# A nanobody against an ABM domain protein

The starting design is a nanobody whose CDR loops sit across a helix, a loop and a strand of its target, an ABM domain-containing protein from Pseudomonadota.

Target sequence: MIAVSARVLLASPQDTERFCELAVGLIEPTRQEPGCTLYAMARDIADDCVVWISEEWDSNAHLDAHLRTDHIAQFLGELANVNIVSMEDKKYEVSSVGHVEMPPATNA

Starting nanobody: QVQLVESGGGLVQAGGSLRLSCAASGRTFIILNMGWFRQAPGKEREFVAVVNWYSDDTDYAHSVKGRFTISRDNAKNTVYLQMNSLKPEDTAVYYCAVKVLPSRPGEFDYWGQGTQVTVSS

Co-folded model of the target and the binder:
Amino acid sequence: MIAVSARVLLASPQDTERFCELAVGLIEPTRQEPGCTLYAMARDIADDCVVWISEEWDSNAHLDAHLRTDHIAQFLGELANVNIVSMEDKKYEVSSVGHVEMPPATNA
Amino acid sequence: QVQLVESGGGLVQAGGSLRLSCAASGRTFIILNMGWFRQAPGKEREFVAVVNWYSDDTDYAHSVKGRFTISRDNAKNTVYLQMNSLKPEDTAVYYCAVKVLPSRPGEFDYWGQGTQVTVSS
Repeated sequence: MIAVSARVLLASPQDTERFCELAVGLIEPTRQEPGCTLYAMARDIADDCVVWISEEWDSNAHLDAHLRTDHIAQFLGELANVNIVSMEDKKYEVSSVGHVEMPPATNA
Repeated sequence: QVQLVESGGGLVQAGGSLRLSCAASGRTFIILNMGWFRQAPGKEREFVAVVNWYSDDTDYAHSVKGRFTISRDNAKNTVYLQMNSLKPEDTAVYYCAVKVLPSRPGEFDYWGQGTQVTVSS
């Protein structure tokens, strides 16, 4: 399984709004792609200029196919007028998935 | 960082044609738009043409419409400017420009060093 976390820093709150308006069109088409098990975007609650992207894919091949889709190409074509300061992504090769368990309480 | 290398400039007689090329290279960038600007001696740099990297959308300066054609080859990260029916007023240094991700404020992030085009009458 492949997980992706990306941090998009926009130049202004206005650029963030424009980015989000364009990016909405990616969501449903991407969720319908083979091997997509998670695709979501969220605004950072502490920074009006940051959007986070969270993705999960069955394999690198599925992620590669995603990056070649028409809806990704269309999205990239619309970004020329949006001022993106940085786009930093990380890809994780995941060996296991589980739930977060709360640690036992300490006797403090 | 992105580097742009222009080629194809030279001396040509009025009515002639030239084709300029500009290749983008470097690490960790995605091209969004590429275009051409020009600067004649004693004048300000002016827009010539731009192409969207993911659609067929193009734009041209009024003075070159119908004579110049911009095109792209995404596999080579290269933009071309086909210049037909050249006139002496087209004489200038032609600069390539690119808008990329990650980007900076402004229409274009990186510029080439330019290629000279000289049109003799």

Numbering is sequential along each chain, and residues are the nanobody's unless marked as the target's. In CDR1, Ile30 rests on target Leu76, and Leu32 on target Leu79 and Ala80. In CDR2, Asn52 hydrogen-bonds to the backbone of target Gly77, with Tyr54 against the same helix. CDR3 meets the loop and strand through Leu101, Pro102 and Ser103.

All structures and binding calls here come from prediction, not measurement. Each variant is built on and compared with the reference, the best design so far.

## p.Ile30Trp + p.Pro102Tyr

Ile30 touches target Leu76, and Pro102 lies against target Ser86. The variant's predicted grip is far looser than before. It has no reliable placement, perhaps because these sites lack room for aromatic rings.

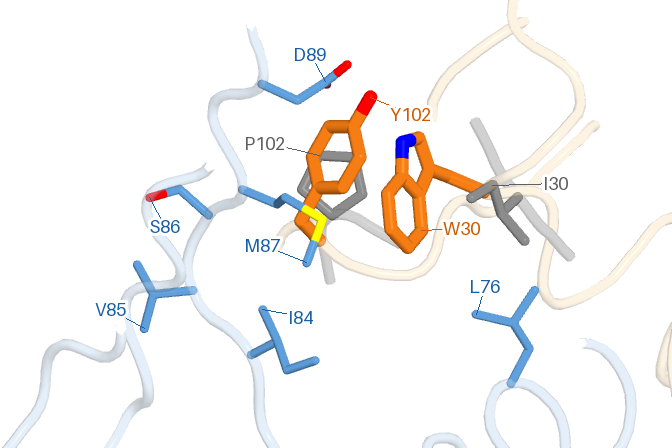
p.Pro102Tyr and p.Ile30Trp with target Leu76 and Ile84 to Met87, showing old side chains in gray, new ones in orange and target residues in blue. Throughout, dashed lines are the polar contacts of just the one model drawn; a bond that most other predictions lack is treated as absent in the text.

## p.Tyr54Ser + p.Ser103Val + p.Pro105Leu

Tyr54 covers target Ala73, Leu76 and Gly77, Ser103 hydrogen-bonds to target Ile84, and Pro105 grazes target Asn83. The interface is predicted to bind worse. Its geometry is uncertain, but losing the tyrosine ring or the Ser103 hydroxyl could be responsible.

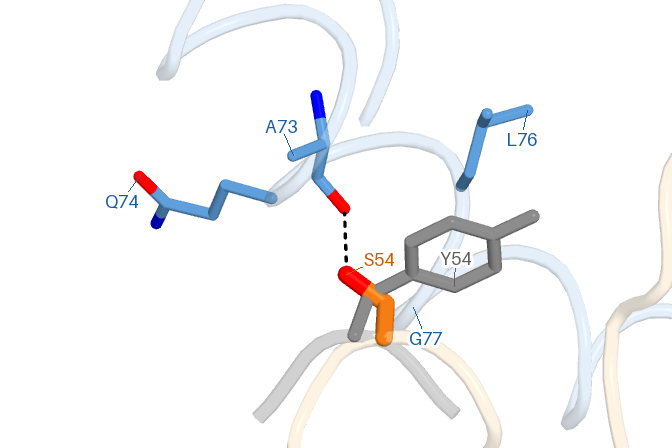
p.Tyr54Ser beside target Ala73, Gln74, Leu76 and Gly77.

## p.Leu32Lys + p.Ser103Arg

Leu32 leans on target Leu79 and Ala80, while Ser103 holds the backbone of target Ile84. The pair is computed to be strongly affinity-reducing. No clear binding mode emerges, and long, charged side chains may suit neither the apolar patch nor the close backbone approach.

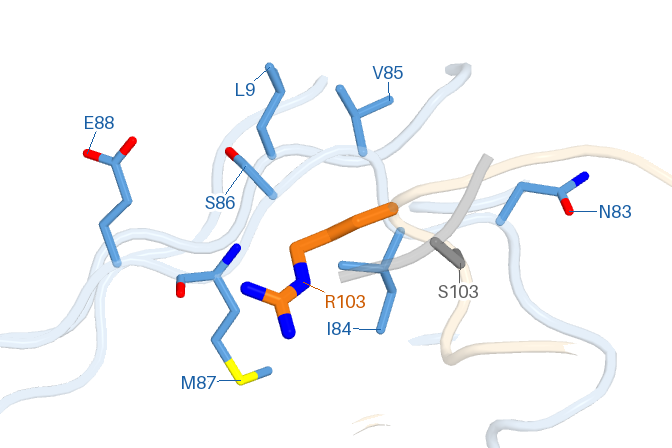
p.Ser103Arg laid onto the earlier design's pose, with target Leu9 and Asn83 to Glu88.

## p.Ser55Ile + p.Asp57Arg

Neither Ser55 nor Asp57, both in CDR2, keeps a consistent contact with the target. In the model, the mutations seem to help binding, and this becomes the reference.

Ile55 settles against target Gln74 and Gly77, and Arg57 forms a salt bridge with target Glu78, although Ile30 leaves target Leu76. Either mutation could contribute: glycine leaves helix surface open for isoleucine to cover, and arginine replaces a like charge with a complementary one.

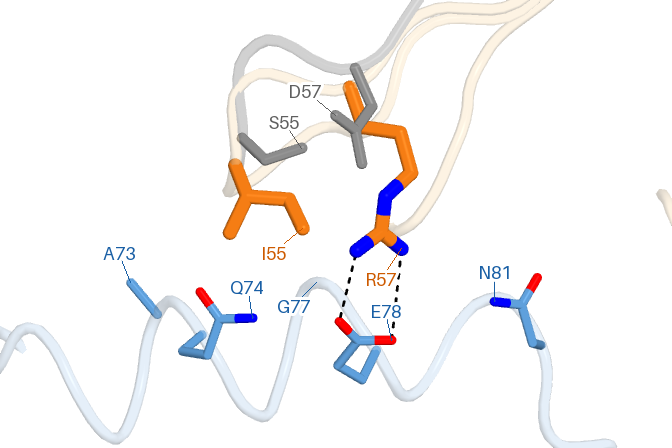
p.Ser55Ile and p.Asp57Arg with target Gln74, Gly77 and Glu78.

## p.Asn33Arg + p.Leu101Phe

Asn33 in CDR1 just brushes target Ala80, and Leu101 rests on target Ile84. The modelled grip is much looser. The nanobody cannot be placed with confidence; phenylalanine may crowd the site, but the mutations cannot be separated.

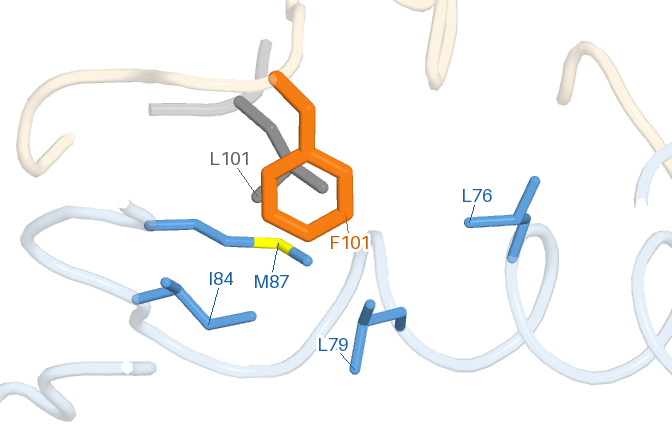
p.Leu101Phe among target Leu76, Leu79, Ile84 and Met87.

## p.Ile55Thr + p.Ser103Val

Ile55 covers target Gln74 and Gly77, and Ser103 bonds to target Ile84 through both backbone and hydroxyl. This interface is expected to bind far worse. The pose is unresolved, but threonine offers less apolar surface and valine has no hydroxyl, so both sites may suffer.

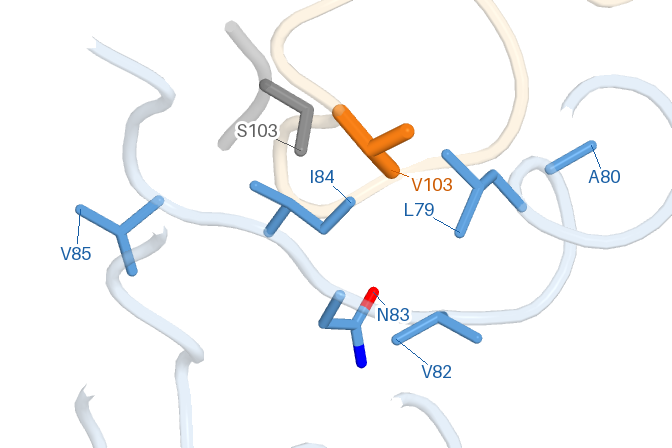
p.Ser103Val with target Leu79, Ala80 and Val82 to Val85.

## p.Ile55Tyr + p.Ser103Asp

Again the mutations replace Ile55 on the target helix and Ser103 at target Ile84. The prediction is sharply affinity-reducing, with no dependable pose. Tyrosine may be too bulky, and charged aspartate cannot donate a hydrogen bond to a backbone carbonyl as serine can.

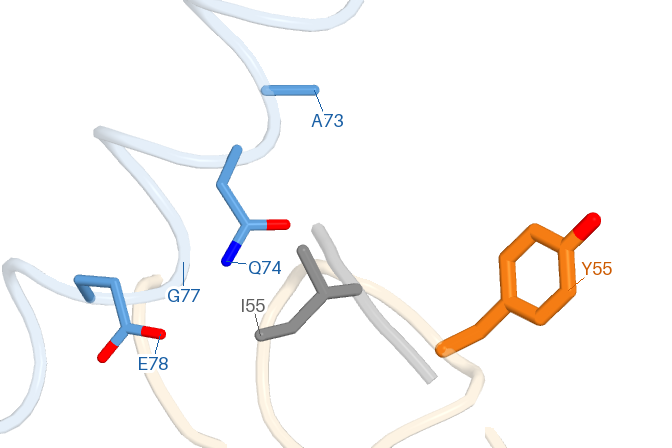
p.Ile55Tyr laid onto the earlier design's pose, with target Ala73, Gln74, Gly77 and Glu78.

## p.Lys99Glu + p.Pro102Ser + p.Ser103Ile

In CDR3, Lys99 hydrogen-bonds to target Asn83, Pro102 touches target Ser86, and Ser103 bonds to target Ile84. Together these seem to hurt predicted binding badly. No trustworthy arrangement remains, possibly because the loop reverses a charge and loses both a rigid residue and a hydroxyl.

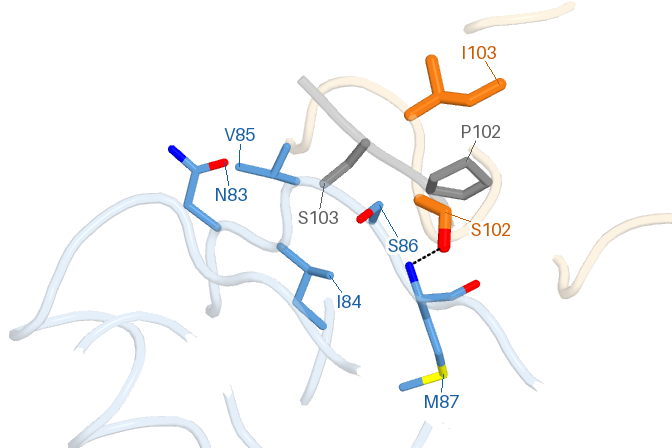
p.Pro102Ser and p.Ser103Ile along target Asn83 to Met87.

## p.Asn33Arg + p.Lys99Gln

Asn33 skims target Ala80, while Lys99 bonds to target Asn83. The predicted grip is tighter, and both mutations are carried forward.

Arg33 and Gln99 both lie against target Ala80, with Gln99 hydrogen-bonding to its backbone. Leu101 trades target Ile84 for target Met87, Pro102 picks up target Ile84, and the Ser103 hydroxyl switches from the backbone of target Ile84 to that of target Leu79. Arg33 is thus acceptable here; its earlier setback may reflect Phe101, or repulsion from Lys99.

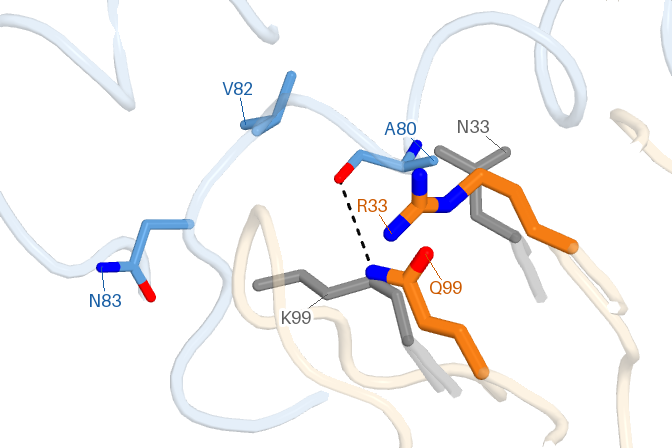
p.Lys99Gln and p.Asn33Arg with target Ala80, Val82 and Asn83.

## p.Val100Ala + p.Pro105Ala

Val100 has no regular target partner, and Pro105 now lies along target Asn81, Val82 and Asn83. The modelled interface binds about the same, so the reference stays.

Ala105 still touches target Asn81 and Val82, and its backbone bonds to target Asn83, while Gly106 pairs with the backbone of target Ala80. Losses may offset this: Leu32 leaves target Ala80, and Ser103 gives up bonds to target Leu79 and Val82.

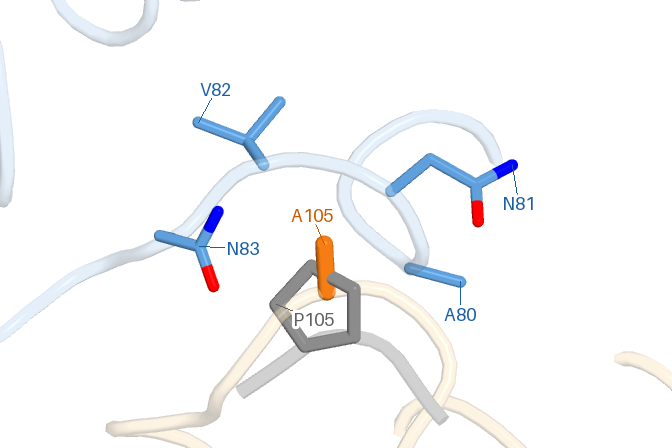
p.Pro105Ala beside target Ala80 to Asn83.

## p.Arg33His + p.Tyr54Phe

Arg33 contacts target Ala80, and Tyr54 covers target Ala73, Leu76 and Gly77. The pair is computed to be roughly affinity-neutral and is not kept.

Phe54 retains the same contacts, suggesting that the ring matters more than the hydroxyl. His33 hardly reaches target Ala80 and Gln99 lets go of it, while Ser103 moves against it.

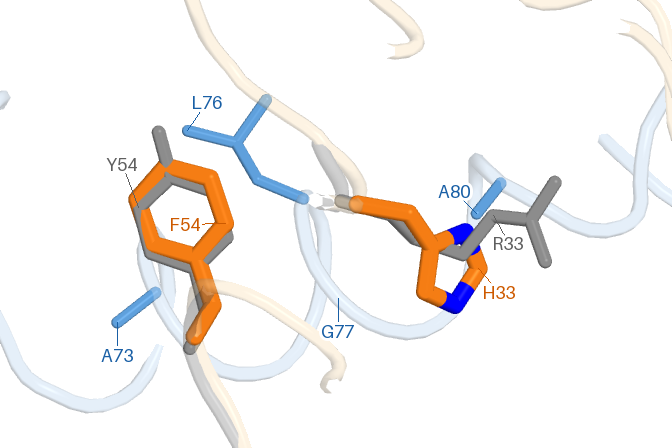
p.Tyr54Phe and p.Arg33His with target Ala73, Leu76, Gly77 and Ala80.

## p.Trp53Met + p.Asp56Pro + p.Pro105Ala

Trp53 and Asp56 in CDR2 make no lasting target contact; Pro105 lines target Asn81 to Asn83. The combination seems to help predicted binding and becomes the reference.

Ala105 touches target Asn81 and bonds through its backbone to target Asn83. Met53 and Pro56 stay off the target, and Tyr54 loses target Gly77. The contacts do not explain the gain. Since Ala105 also appeared in a neutral variant, a change in CDR2 shape or stiffness is plausible.

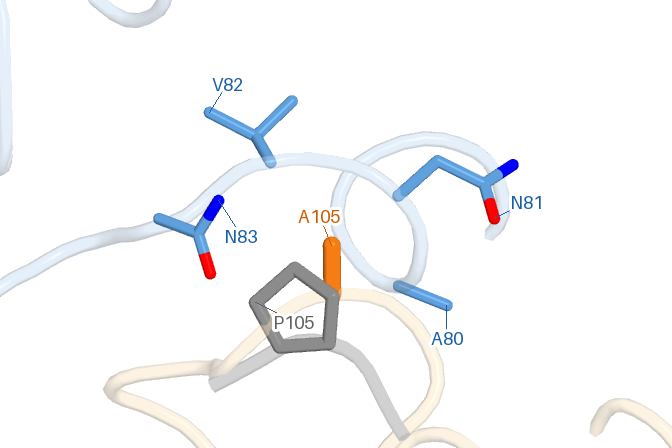
p.Pro105Ala with target Ala80, Asn81, Val82 and Asn83.

## p.Tyr54Ile + p.Gln99Asn

Tyr54 rests on target Ala73 and Leu76, and Gln99 bonds to the backbone of target Ala80. The expected grip is far looser, and the placement is uncertain. Branched isoleucine may substitute poorly for a flat ring, and asparagine may fall short of the backbone.

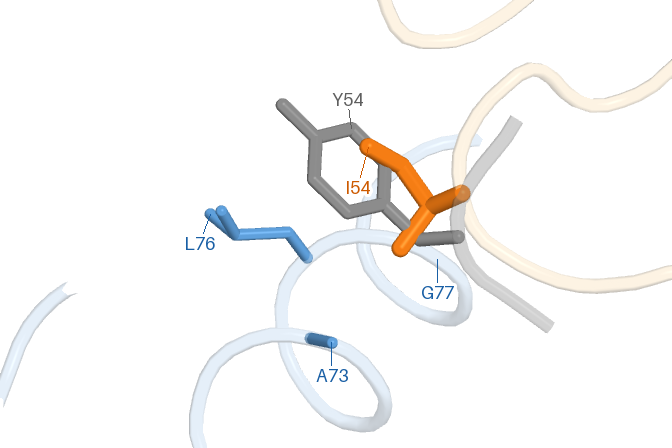
p.Tyr54Ile beside target Ala73, Leu76 and Gly77.

## p.Gln99Lys + p.Ala105Pro

These reversions replace Gln99, at target Ala80, and Ala105, at target Asn81 and Asn83. The interface is predicted to bind far worse.

Lys99 only grazes target Ala80 and Asn83, and Pro105 finds no stable contact. Leu101 and the Ser103 hydroxyl shift from target Leu79 to target Ile84, which Pro102 loses, while Arg33 gains a bond to target Asn81. The pair probably unsettles the seating of CDR3.

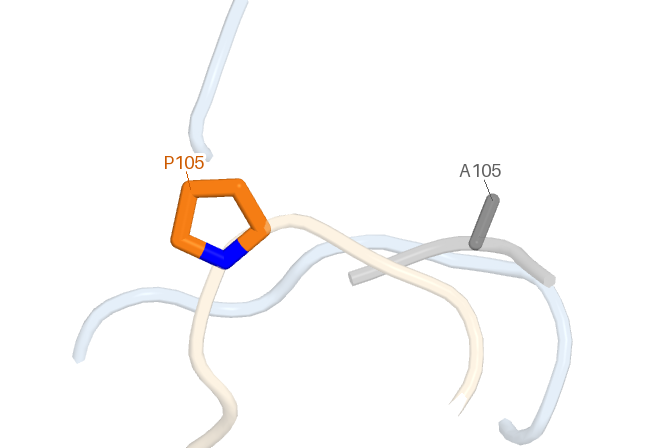
p.Ala105Pro with the old binder laid onto the new pose, and no target residue near enough to draw.

## p.Tyr54Met + p.Ile55Arg

Tyr54 meets target Ala73 and Leu76, and Ile55 meets target Gln74 and Gly77. The computed effect is strongly affinity-reducing.

Met54 touches target Leu76 and Gly77, while Arg55 touches target Gln74 and forms a salt bridge with target Glu78. Asn52 no longer rests against target Gly77. Another bridge to that glutamate apparently cannot replace a close fit on the helix.

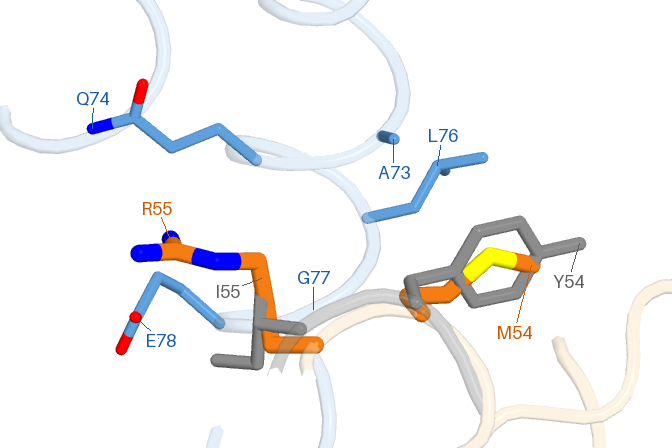
p.Ile55Arg and p.Tyr54Met with target Ala73, Gln74 and Leu76 to Glu78.

## p.Ile55Ser + p.Ala105Pro

Ile55 sits on target Gln74 and Gly77, and Ala105 engages target Asn81 and Asn83. Reverting both seems to hurt modelled binding.

Ser55 loses the helix, and Leu32 leaves target Ala80. Pro105 lies along target Asn81 to Asn83 without the backbone hydrogen bond. Serine's small size and proline's missing amide hydrogen may both contribute.

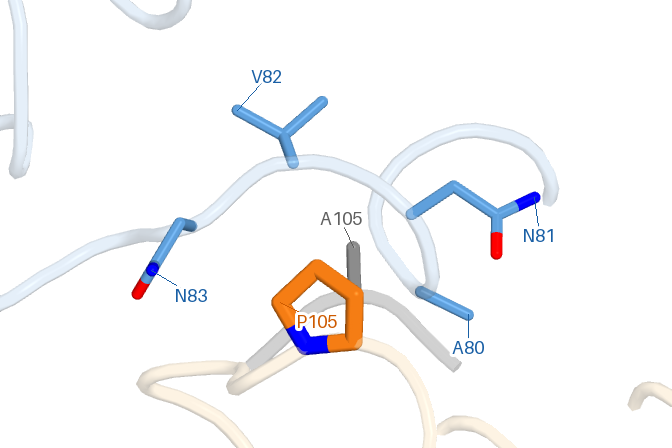
p.Ala105Pro beside target Ala80 to Asn83.

## The final design and what the target wants

The best design is the p.Trp53Met + p.Asp56Pro + p.Pro105Ala variant, which also carries p.Ser55Ile + p.Asp57Arg and p.Asn33Arg + p.Lys99Gln. It is predicted to bind far better than the start, with a confidently modelled interface.

Final sequence: QVQLVESGGGLVQAGGSLRLSCAASGRTFIILRMGWFRQAPGKEREFVAVVNMYIPRTDYAHSVKGRFTISRDNAKNTVYLQMNSLKPEDTAVYYCAVQVLPSRAGEFDYWGQGTQVTVSS

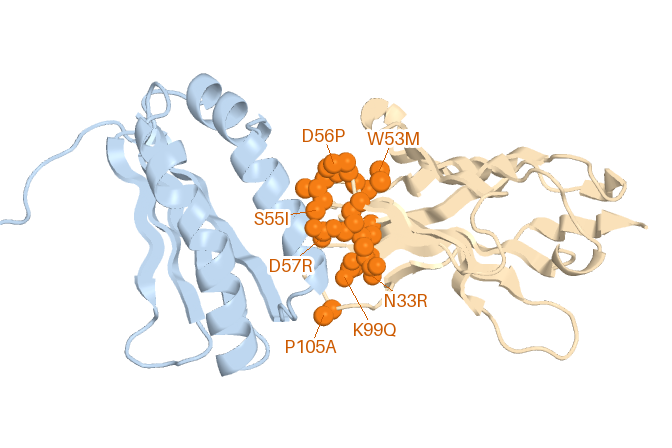
The final complex, with the target in pale blue, the nanobody in pale orange and side chains that differ from the start as orange spheres.

On the target helix, the predictions favor an aromatic ring at nanobody position 54, with apolar Ile55 and hydrogen-bonding Asn52 over target Gly77. They also favor Arg57 opposite target Glu78, and hydrophobic Leu32 on target Leu79 and Ala80. Gln99 suits target Ala80, alongside arginine or apparently histidine at position 33.

Toward the target loop and strand, they favor aliphatic Leu101, rigid Pro102 and small, polar Ser103, which bonds to the backbone of target Leu79, Val82 and Ile84. Ala105 frees a backbone amide, though its own contribution is uncertain.

The predictions argue against replacing Ser103, enlarging positions 101 and 102, charging position 32, removing the ring at 54, or exchanging Ile55 or Gln99. Because mutations always came in groups, each of these preferences remains an inference.